The binder covers a mostly helical surface on a four-helix bundle protein from Sutterellaceae, where exposed phenylalanines and methionines lie among charged and polar side chains.

Target sequence: MEKVVGADKGAEVPVIEPNKSGEVSAAKKEDFYTKMQNKMIDLRKQSNIYLNHAPKSEKYGLCQRIRNLEDEIFGLLIEARKRYWNKTSLTKLDVAHEQLRGYWRLFYELGYFDYRRGEKEPVTVSEDGVRRFKVINFMINEIGPMINGLIEAEKRKAKVAKEQTAVKEQAQEKADV

Starting minibinder, 69 residues: MKKLEEMTKEELFEEAKENLEFILEIYPGEVDEEFEKEIRKALEKAYKKADKAEELLDLVNEMFAILFQ

Folding the sequences together gives this model.
């Protein structure tokens, strides 16, 4: 089943023919990568805000690990976008995405959303921290199904290519007789 | 681009709805019609249940965490 959605906001959702066989078009895949890259940019912006308020002791620890992982995810999106056969890049992307989710949960469980330097007045501590975790978690979670969808689209591309090769080999065998 | 912390409940619902439609489009033939109907209904139910954006955010996070694991 294919349902065409515009790459940008508010676009009319095209009517999708049910159970269409075949591949996601090259142009539509470019739109998906553009949307995912834009979502990672937004995630990075929000991540910078939250990580800048973490304890200084984590600057080169957990915070750096999170930043490196976000950079790795963005780089894997660029790589997957450029490769004709990109299953390996997408599989690495899937793992890195799950790791990012895990490290932000660790950041939350360590109380770092509620961390305050000694000079600041306390805010409503746990409610603000929970809200911030929910925000970054939403940004992470929305990307996961998109990665899985690209993996499934790659599987379908490989299946079609295998079928086309088999047809070509049959035709060549006939011609040689 | 509006920050998620500044979104109203309605704005968050529209963002989640756009994300859902995008996800459903990229799954060619893997998502049956019953599942699509259920997931769209769940999003509508979450919108009606939540009083504030924070409550909607929590419900939508649960949805997306489950969606296509």
């Amino acid at each position: 089943m294919e349902k065409v959605v515009g790459a940008d906001k508010g676009a009319e959702v095209p009517v999708i023919e049910p159970n269409k066989s075949g591949e996601v078009s090259a142009a539509k895949k470019e739109d998906f990568y553009t949307k995912m890259q834009n979502k990672m940019i937004d995630l990075r912006k929000q991540s910078n805000i939250y990580l800048n308020h973490a304890p200084k002791s984590e600057k080169y620890g957990l915070c750096q690990r999170i930043r490196n992982l976000e950079d790795e995810i963005f780089g894997l999106l660029i790589e997957a976008r450029k490769r004709y056969w990109n299953k390996t890049s997408l599989t690495k992307l899937d793992v890195a995405h799950e790791q990012l989710r895990g490290y932000w949960r660790l950041f939350y469980e360590l109380g770092y959303f509620d961390y305050r330097r000694g000079e600041k007045e306390p805010v409503t501590v746990s409610e603000d921290g929970v809200r911030r975790f929910k925000v970054i978690n939403f940004m992470i979670n929305e990307i996961g199904p998109m990665i899985n969808g690209l993996i499934e689209a790659e599987k379908r591309k490989a299946k079609v290519a295998k079928e086309q090769t088999a047809v070509k080999e049959q035709a060549q065998e006939k011609a040689d007789v | 681009m509006k920050k998620l912390e500044e979104m109203t409940k309605e704005e968050l619902f529209e963002e989640a709805k756009e994300n859902l439609e995008f996800i459903l489009e990229i799954y060619p033939g893997e998502v049956d019609e019953e599942f699509e109907k259920e997931i769209r209904k769940a999003l509508e139910k979450a919108y009606k249940k939540a009083d504030k954006a924070e409550e909607l955010l929590d419900l939508v996070n649960e949805m997306f965490a489950i969606l296509f694991q």

All structures and binding outcomes here are computed predictions, not measurements. Each variant makes replacements in the best binder so far, the incumbent, and is compared with it.

## Position 54

Which way does binding move with Glu54 to Asp, where the binder's third helix rests against target Arg131?

Predicted binding improves greatly, and this variant becomes the incumbent. Asp54 keeps the contact and adds a salt bridge to that arginine, probably because the shorter side chain positions its charge better.

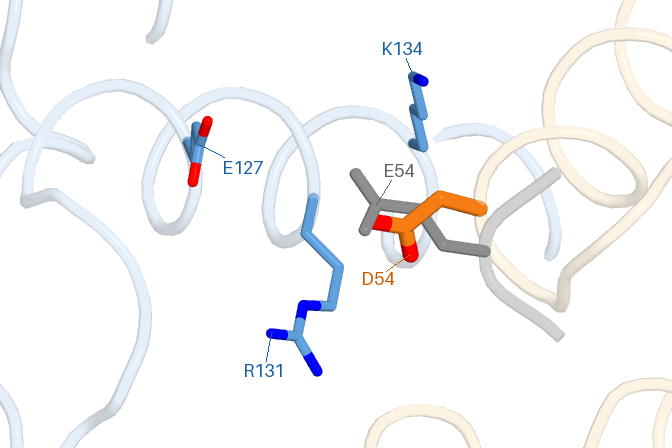
Glu54 to Asp, with the old side chain gray, the new one orange, and target Glu127, Arg131 and Lys134 blue. Throughout, dashed lines are the polar contacts of just the one model drawn; the text goes by what most predictions agree on, which may be fewer bonds.

## Position 27

Binder loop residue Tyr27 lies against target Asn148 and Gly149, hydrogen-bonding to the glycine's backbone. How does Tyr27 to Asp compare?

It probably underperforms the incumbent. Asp27 forms a salt bridge with target Arg156, which apparently cannot repay the lost packing and hydrogen bond.

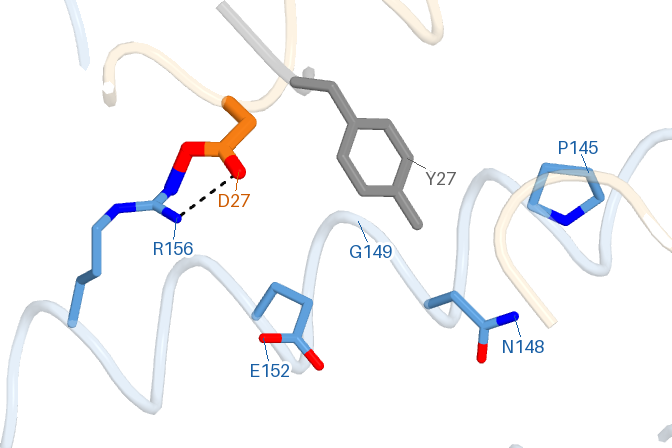
Tyr27 to Asp near target Asn148, Gly149 and Arg156.

## Positions 5 and 30

In the binder's loops, Glu5 hydrogen-bonds to target Tyr50, touches Val135 and pairs with Arg117, while binder Glu30 pairs with target Arg156 near the like-charged Glu152. Do Glu5 to Asp and Glu30 to Phe damage binding?

They do; modelled binding suffers. Asp5 only grazes the target, and Phe30 leans on target Glu152. Both salt bridges disappear, so either replacement could be responsible.

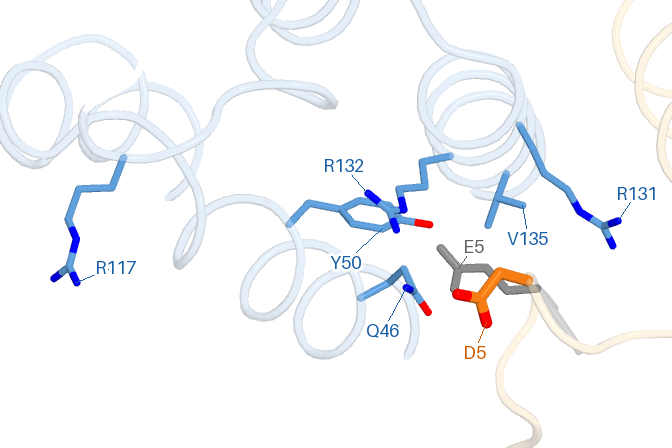
Glu5 to Asp near target Tyr50, Arg117 and Val135.

## Positions 5 and 27

Do Glu5 to Ser and Tyr27 to Asp, changing the residues that hydrogen-bond to target Tyr50 and Gly149, make a stronger or weaker binder?

A much weaker one, by prediction, with no reliable placement on the target. Since Asp27 alone costs less, the short, uncharged serine probably adds to the harm.

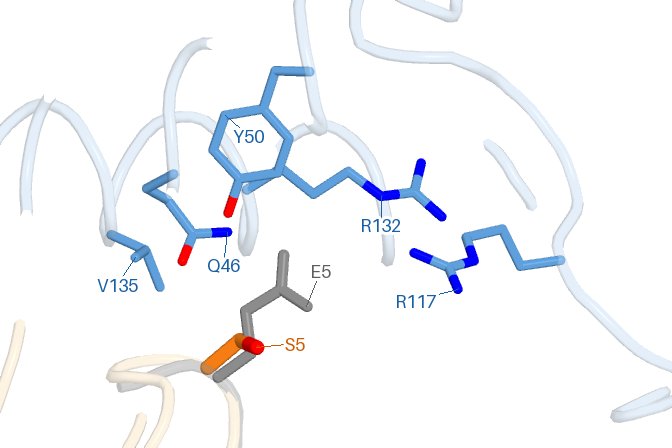
Glu5 to Ser with target Tyr50, Arg117 and Val135.

## Position 5

What is expected from Glu5 to Arg, which reverses the charge beside target Tyr50, Arg117 and Val135?

Binding is likely impaired. Arg5 pairs with target Asp128 and the binder shifts, perhaps because a positive side chain no longer suits the site beside target Arg117.

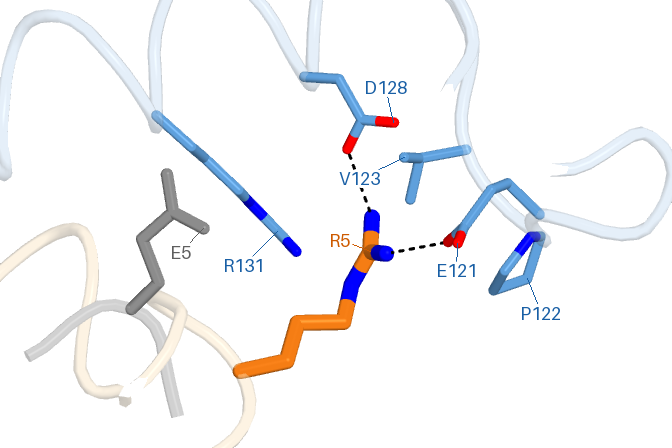
Glu5 to Arg near target Asp128 and Arg131, with the old binder laid onto the new pose.

## Positions 4 and 27

Binder loop residue Leu4 touches target Val135, Phe138 and Met139; binder Tyr27 meets target Asn148 and Gly149. Where do Leu4 to Ile and Tyr27 to Arg take binding?

Upward in the prediction, and both are kept. Ile4 retains target Val135 and Phe138. Arg27 preserves the tyrosine's packing and hydrogen-bonds to target Asn148 and the Pro145 backbone. A long hydrogen-bond donor plausibly suits this site, though its contribution is not isolated.

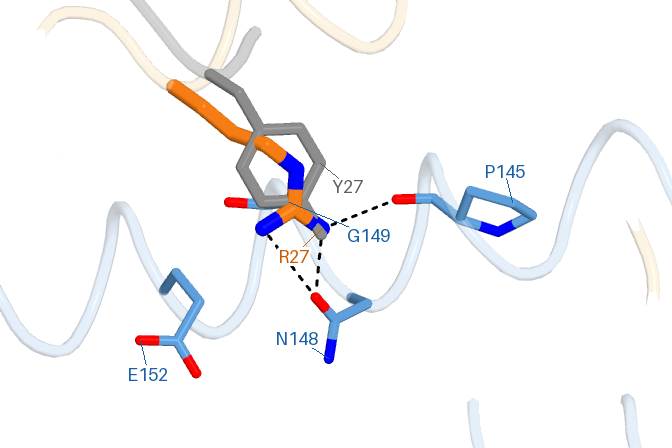
Tyr27 to Arg near target Pro145, Asn148 and Gly149.

## Position 64

How does Phe64 to Tyr fare, where the binder's third helix meets target Asn141 and Glu142?

It is predicted to fall far below the incumbent. Tyr64 adds contact with target Phe138, but binder Glu25 loses its salt bridge to target Lys28, and binder Arg27 its bond to target Pro145. Accommodating the hydroxyl may disturb the wider interface.

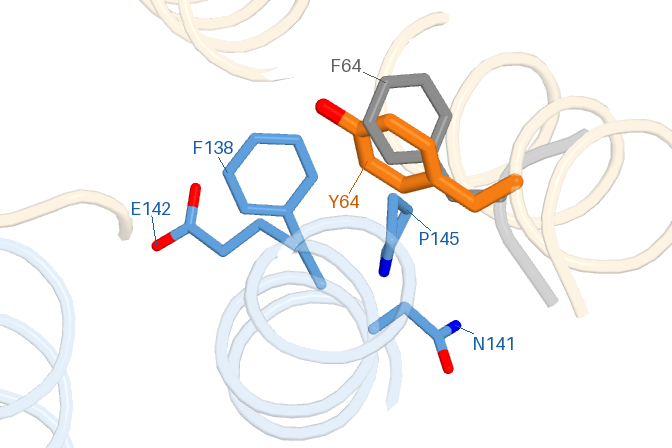
Phe64 to Tyr near target Phe138, Asn141 and Glu142.

## Positions 16 and 60

Ala16, in the binder's first helix, has no steady contact; Val60, in its third, touches target Phe138. Is binding harmed by Ala16 to Val and Val60 to Leu?

It isn't; computed binding holds about steady, and the incumbent stays. Both larger side chains touch target Phe138, but binder Glu15 loses that contact, so gains and losses may cancel.

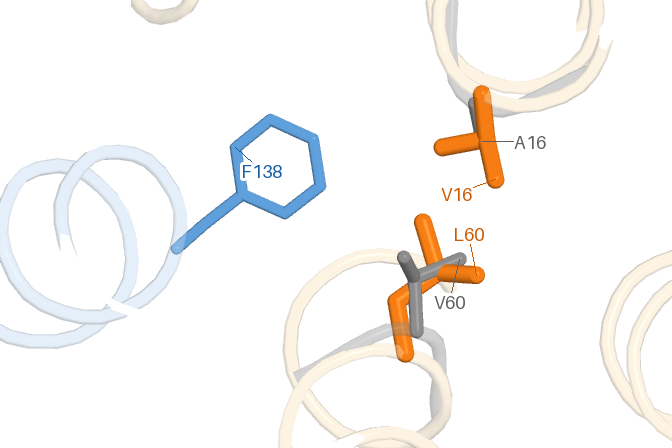
Ala16 to Val and Val60 to Leu beside target Phe138.

## Positions 22 and 64

Phe22, in the binder's first helix, sits against target Phe32, Lys35 and Met146, and binder Phe64 against target Asn141 and Glu142. Is binding stronger or weaker with Phe22 to Met and Phe64 to Tyr?

Far weaker in the model, which finds no dependable bound arrangement. Tyr64 alone is already very costly, so this says little about Met22.

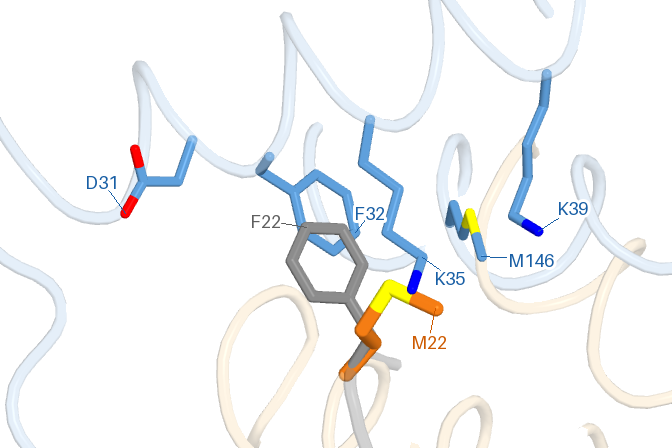
Phe22 to Met near target Phe32, Lys35 and Met146, with the variant laid onto the earlier design's pose.

## Positions 22 and 60

What should follow from Phe22 to Met, against target Phe32, Lys35 and Met146, together with Val60 to Leu, against target Phe138?

Binding is expected to improve, and both replacements join the incumbent. Met22 keeps those neighbours and also reaches target Met36, while Leu60 stays on target Phe138. A flexible methionine and a bulkier leucine may fit this hydrophobic surface well enough to outweigh lost salt bridges to target Lys28 and Lys35. Neither can be credited alone.

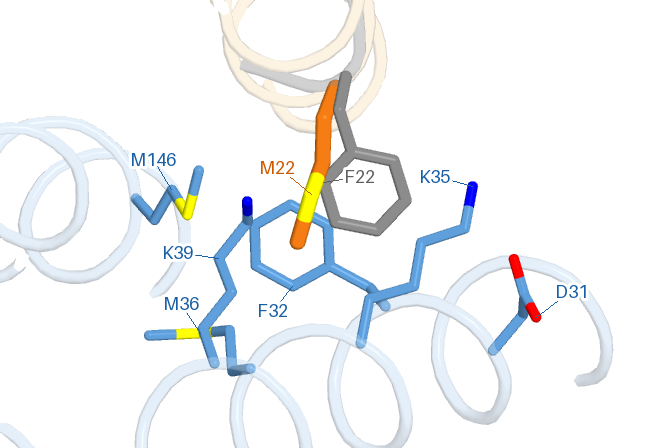
Phe22 to Met near target Phe32, Met36 and Met146.

## Positions 64 and 65

Binder Phe64 now touches target Phe138, Asn141 and Glu142, and its neighbour Ala65 brushes target Arg101 and Asn141. How does binding change with Phe64 to Trp and Ala65 to Thr?

Predicted binding deteriorates. Both positions keep their partners, but binder Arg27 loses its bond to target Pro145 and its packing against target Asn148. The larger ring may be nudging the binder aside.

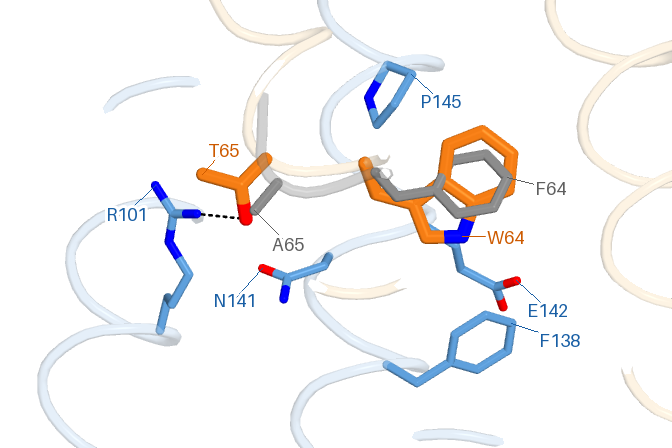
Phe64 to Trp and Ala65 to Thr near target Arg101, Phe138 and Asn141.

## Positions 64 and 65 again

At the same sites, facing target Phe138 and Arg101, how do Phe64 to Tyr and Ala65 to Asp perform?

They are expected to trail the incumbent badly. Tyr64 reaches target Pro145 and Asp65 pairs with target Arg101, yet binder Arg27 again loses contacts. The tyrosine's effect alone could explain the drop.

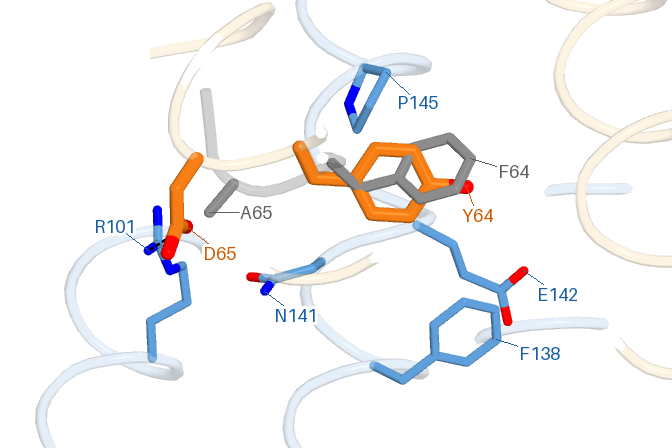
Phe64 to Tyr and Ala65 to Asp near target Arg101, Phe138 and Pro145.

## Positions 67 and 69

In the binder's tail, Leu67 rests on target Pro145 and Gln69 skims target Arg101. Do Leu67 to Tyr and Gln69 to Ala hurt binding?

They do, according to the model. Neither new residue holds a steady contact, and losing the leucine's fit against the proline is a plausible cause.

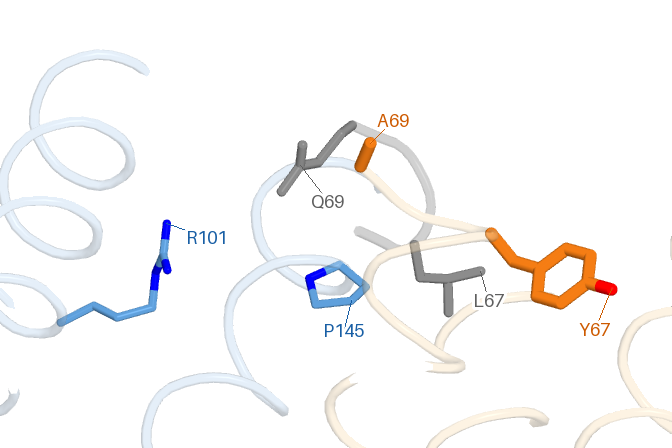
Leu67 to Tyr and Gln69 to Ala with target Arg101 and Pro145.

## Positions 5 and 23

Binder Glu5 now hydrogen-bonds to target Gln46 and touches Val135; Ile23, in the binder's first helix, covers target Pro145 and Met146. Do Glu5 to Phe and Ile23 to Met strengthen or weaken binding?

They weaken predicted binding sharply. Phe5 cannot make the hydrogen bond and scarcely reaches the target, while Met23 keeps only the proline. Either loss could matter.

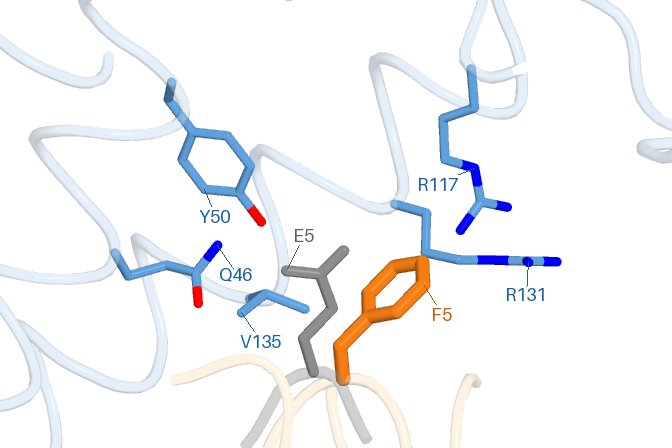
Glu5 to Phe near target Gln46, Arg131 and Val135.

## Positions 67 and 69 again

What is the outlook for Leu67 to Phe and Gln69 to Met, where the tail meets target Pro145 and grazes Arg101?

Binding is expected to be greatly impaired. Phe67 loses the proline, and Met69 remains marginal. As with tyrosine, a ring seems a poor substitute for leucine, though the contacts do not explain the larger drop.

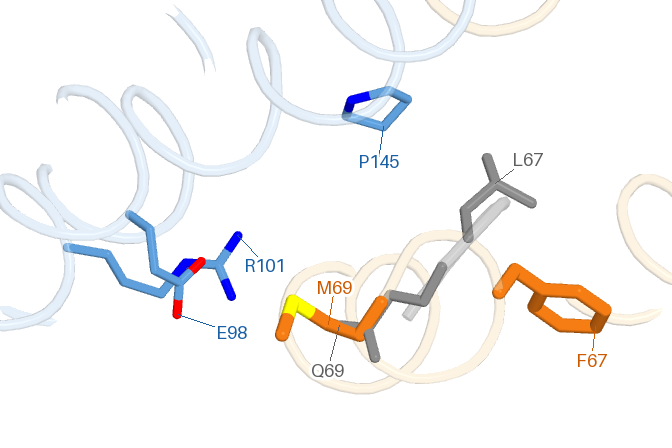
Leu67 to Phe and Gln69 to Met with target Glu98, Arg101 and Pro145.

## Positions 22 and 26

Binder Met22 touches target Phe32, Lys35, Met36 and Met146; a helical turn away, binder Ile26 touches target Val24, Phe32, Gly149 and Leu150. How do Met22 to Phe and Ile26 to Met compare?

They probably match the incumbent, which stays. Phe22 keeps the same partners, and Met26 trades target Val24 for Met146, suggesting that this patch accepts different hydrophobic combinations.

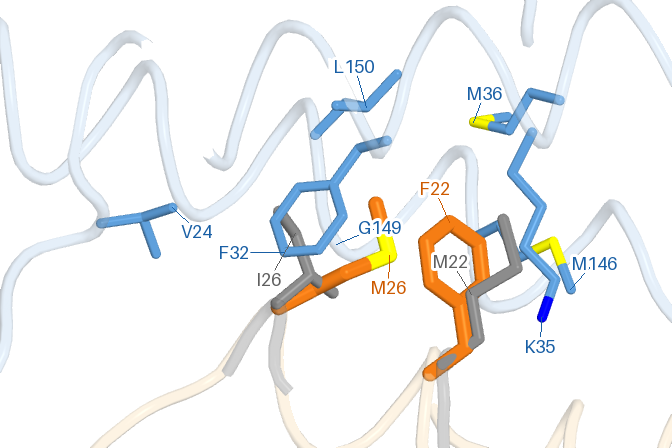
Met22 to Phe and Ile26 to Met near target Val24, Phe32 and Met146.

## What does this target want?

The best design carries Leu4 to Ile, Phe22 to Met, Tyr27 to Arg, Glu54 to Asp and Val60 to Leu, and is predicted to bind far better than the start.

Its sequence: MKKIEEMTKEELFEEAKENLEMILEIRPGEVDEEFEKEIRKALEKAYKKADKADELLDLLNEMFAILFQ

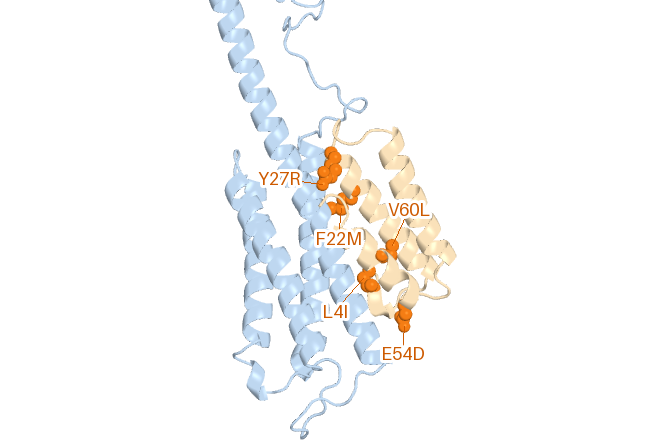
The final complex, with the target pale blue, the binder pale orange and side chains that differ from the start as orange spheres.

The predictions favor hydrophobic cover over two patches. Binder Ile4, Leu57, Leu60 and Phe64 surround target Phe138, while binder Met22, Ile23 and Ile26 cover the area around target Phe32 and Met146. Binder Leu67 adds aliphatic packing against target Pro145.

Around these patches, they favor glutamate at binder position 5, a long hydrogen-bond donor such as arginine at 27, and aspartate at 54. That aspartate gives the clearest single gain, although its salt bridge is absent from the final model. Binder Asn19 and Asn61 supply hydrogen bonds, and Glu15 and Asp58 salt bridges, but alternatives there are untested.

The predictions disfavor tyrosine at binder position 64, aspartate at 27 and arginine at 5. Paired replacements also caution against other substitutes for Glu5, tryptophan at 64 and aromatic rings at 67. A new salt bridge is not enough to improve predicted binding when established contacts are lost with it.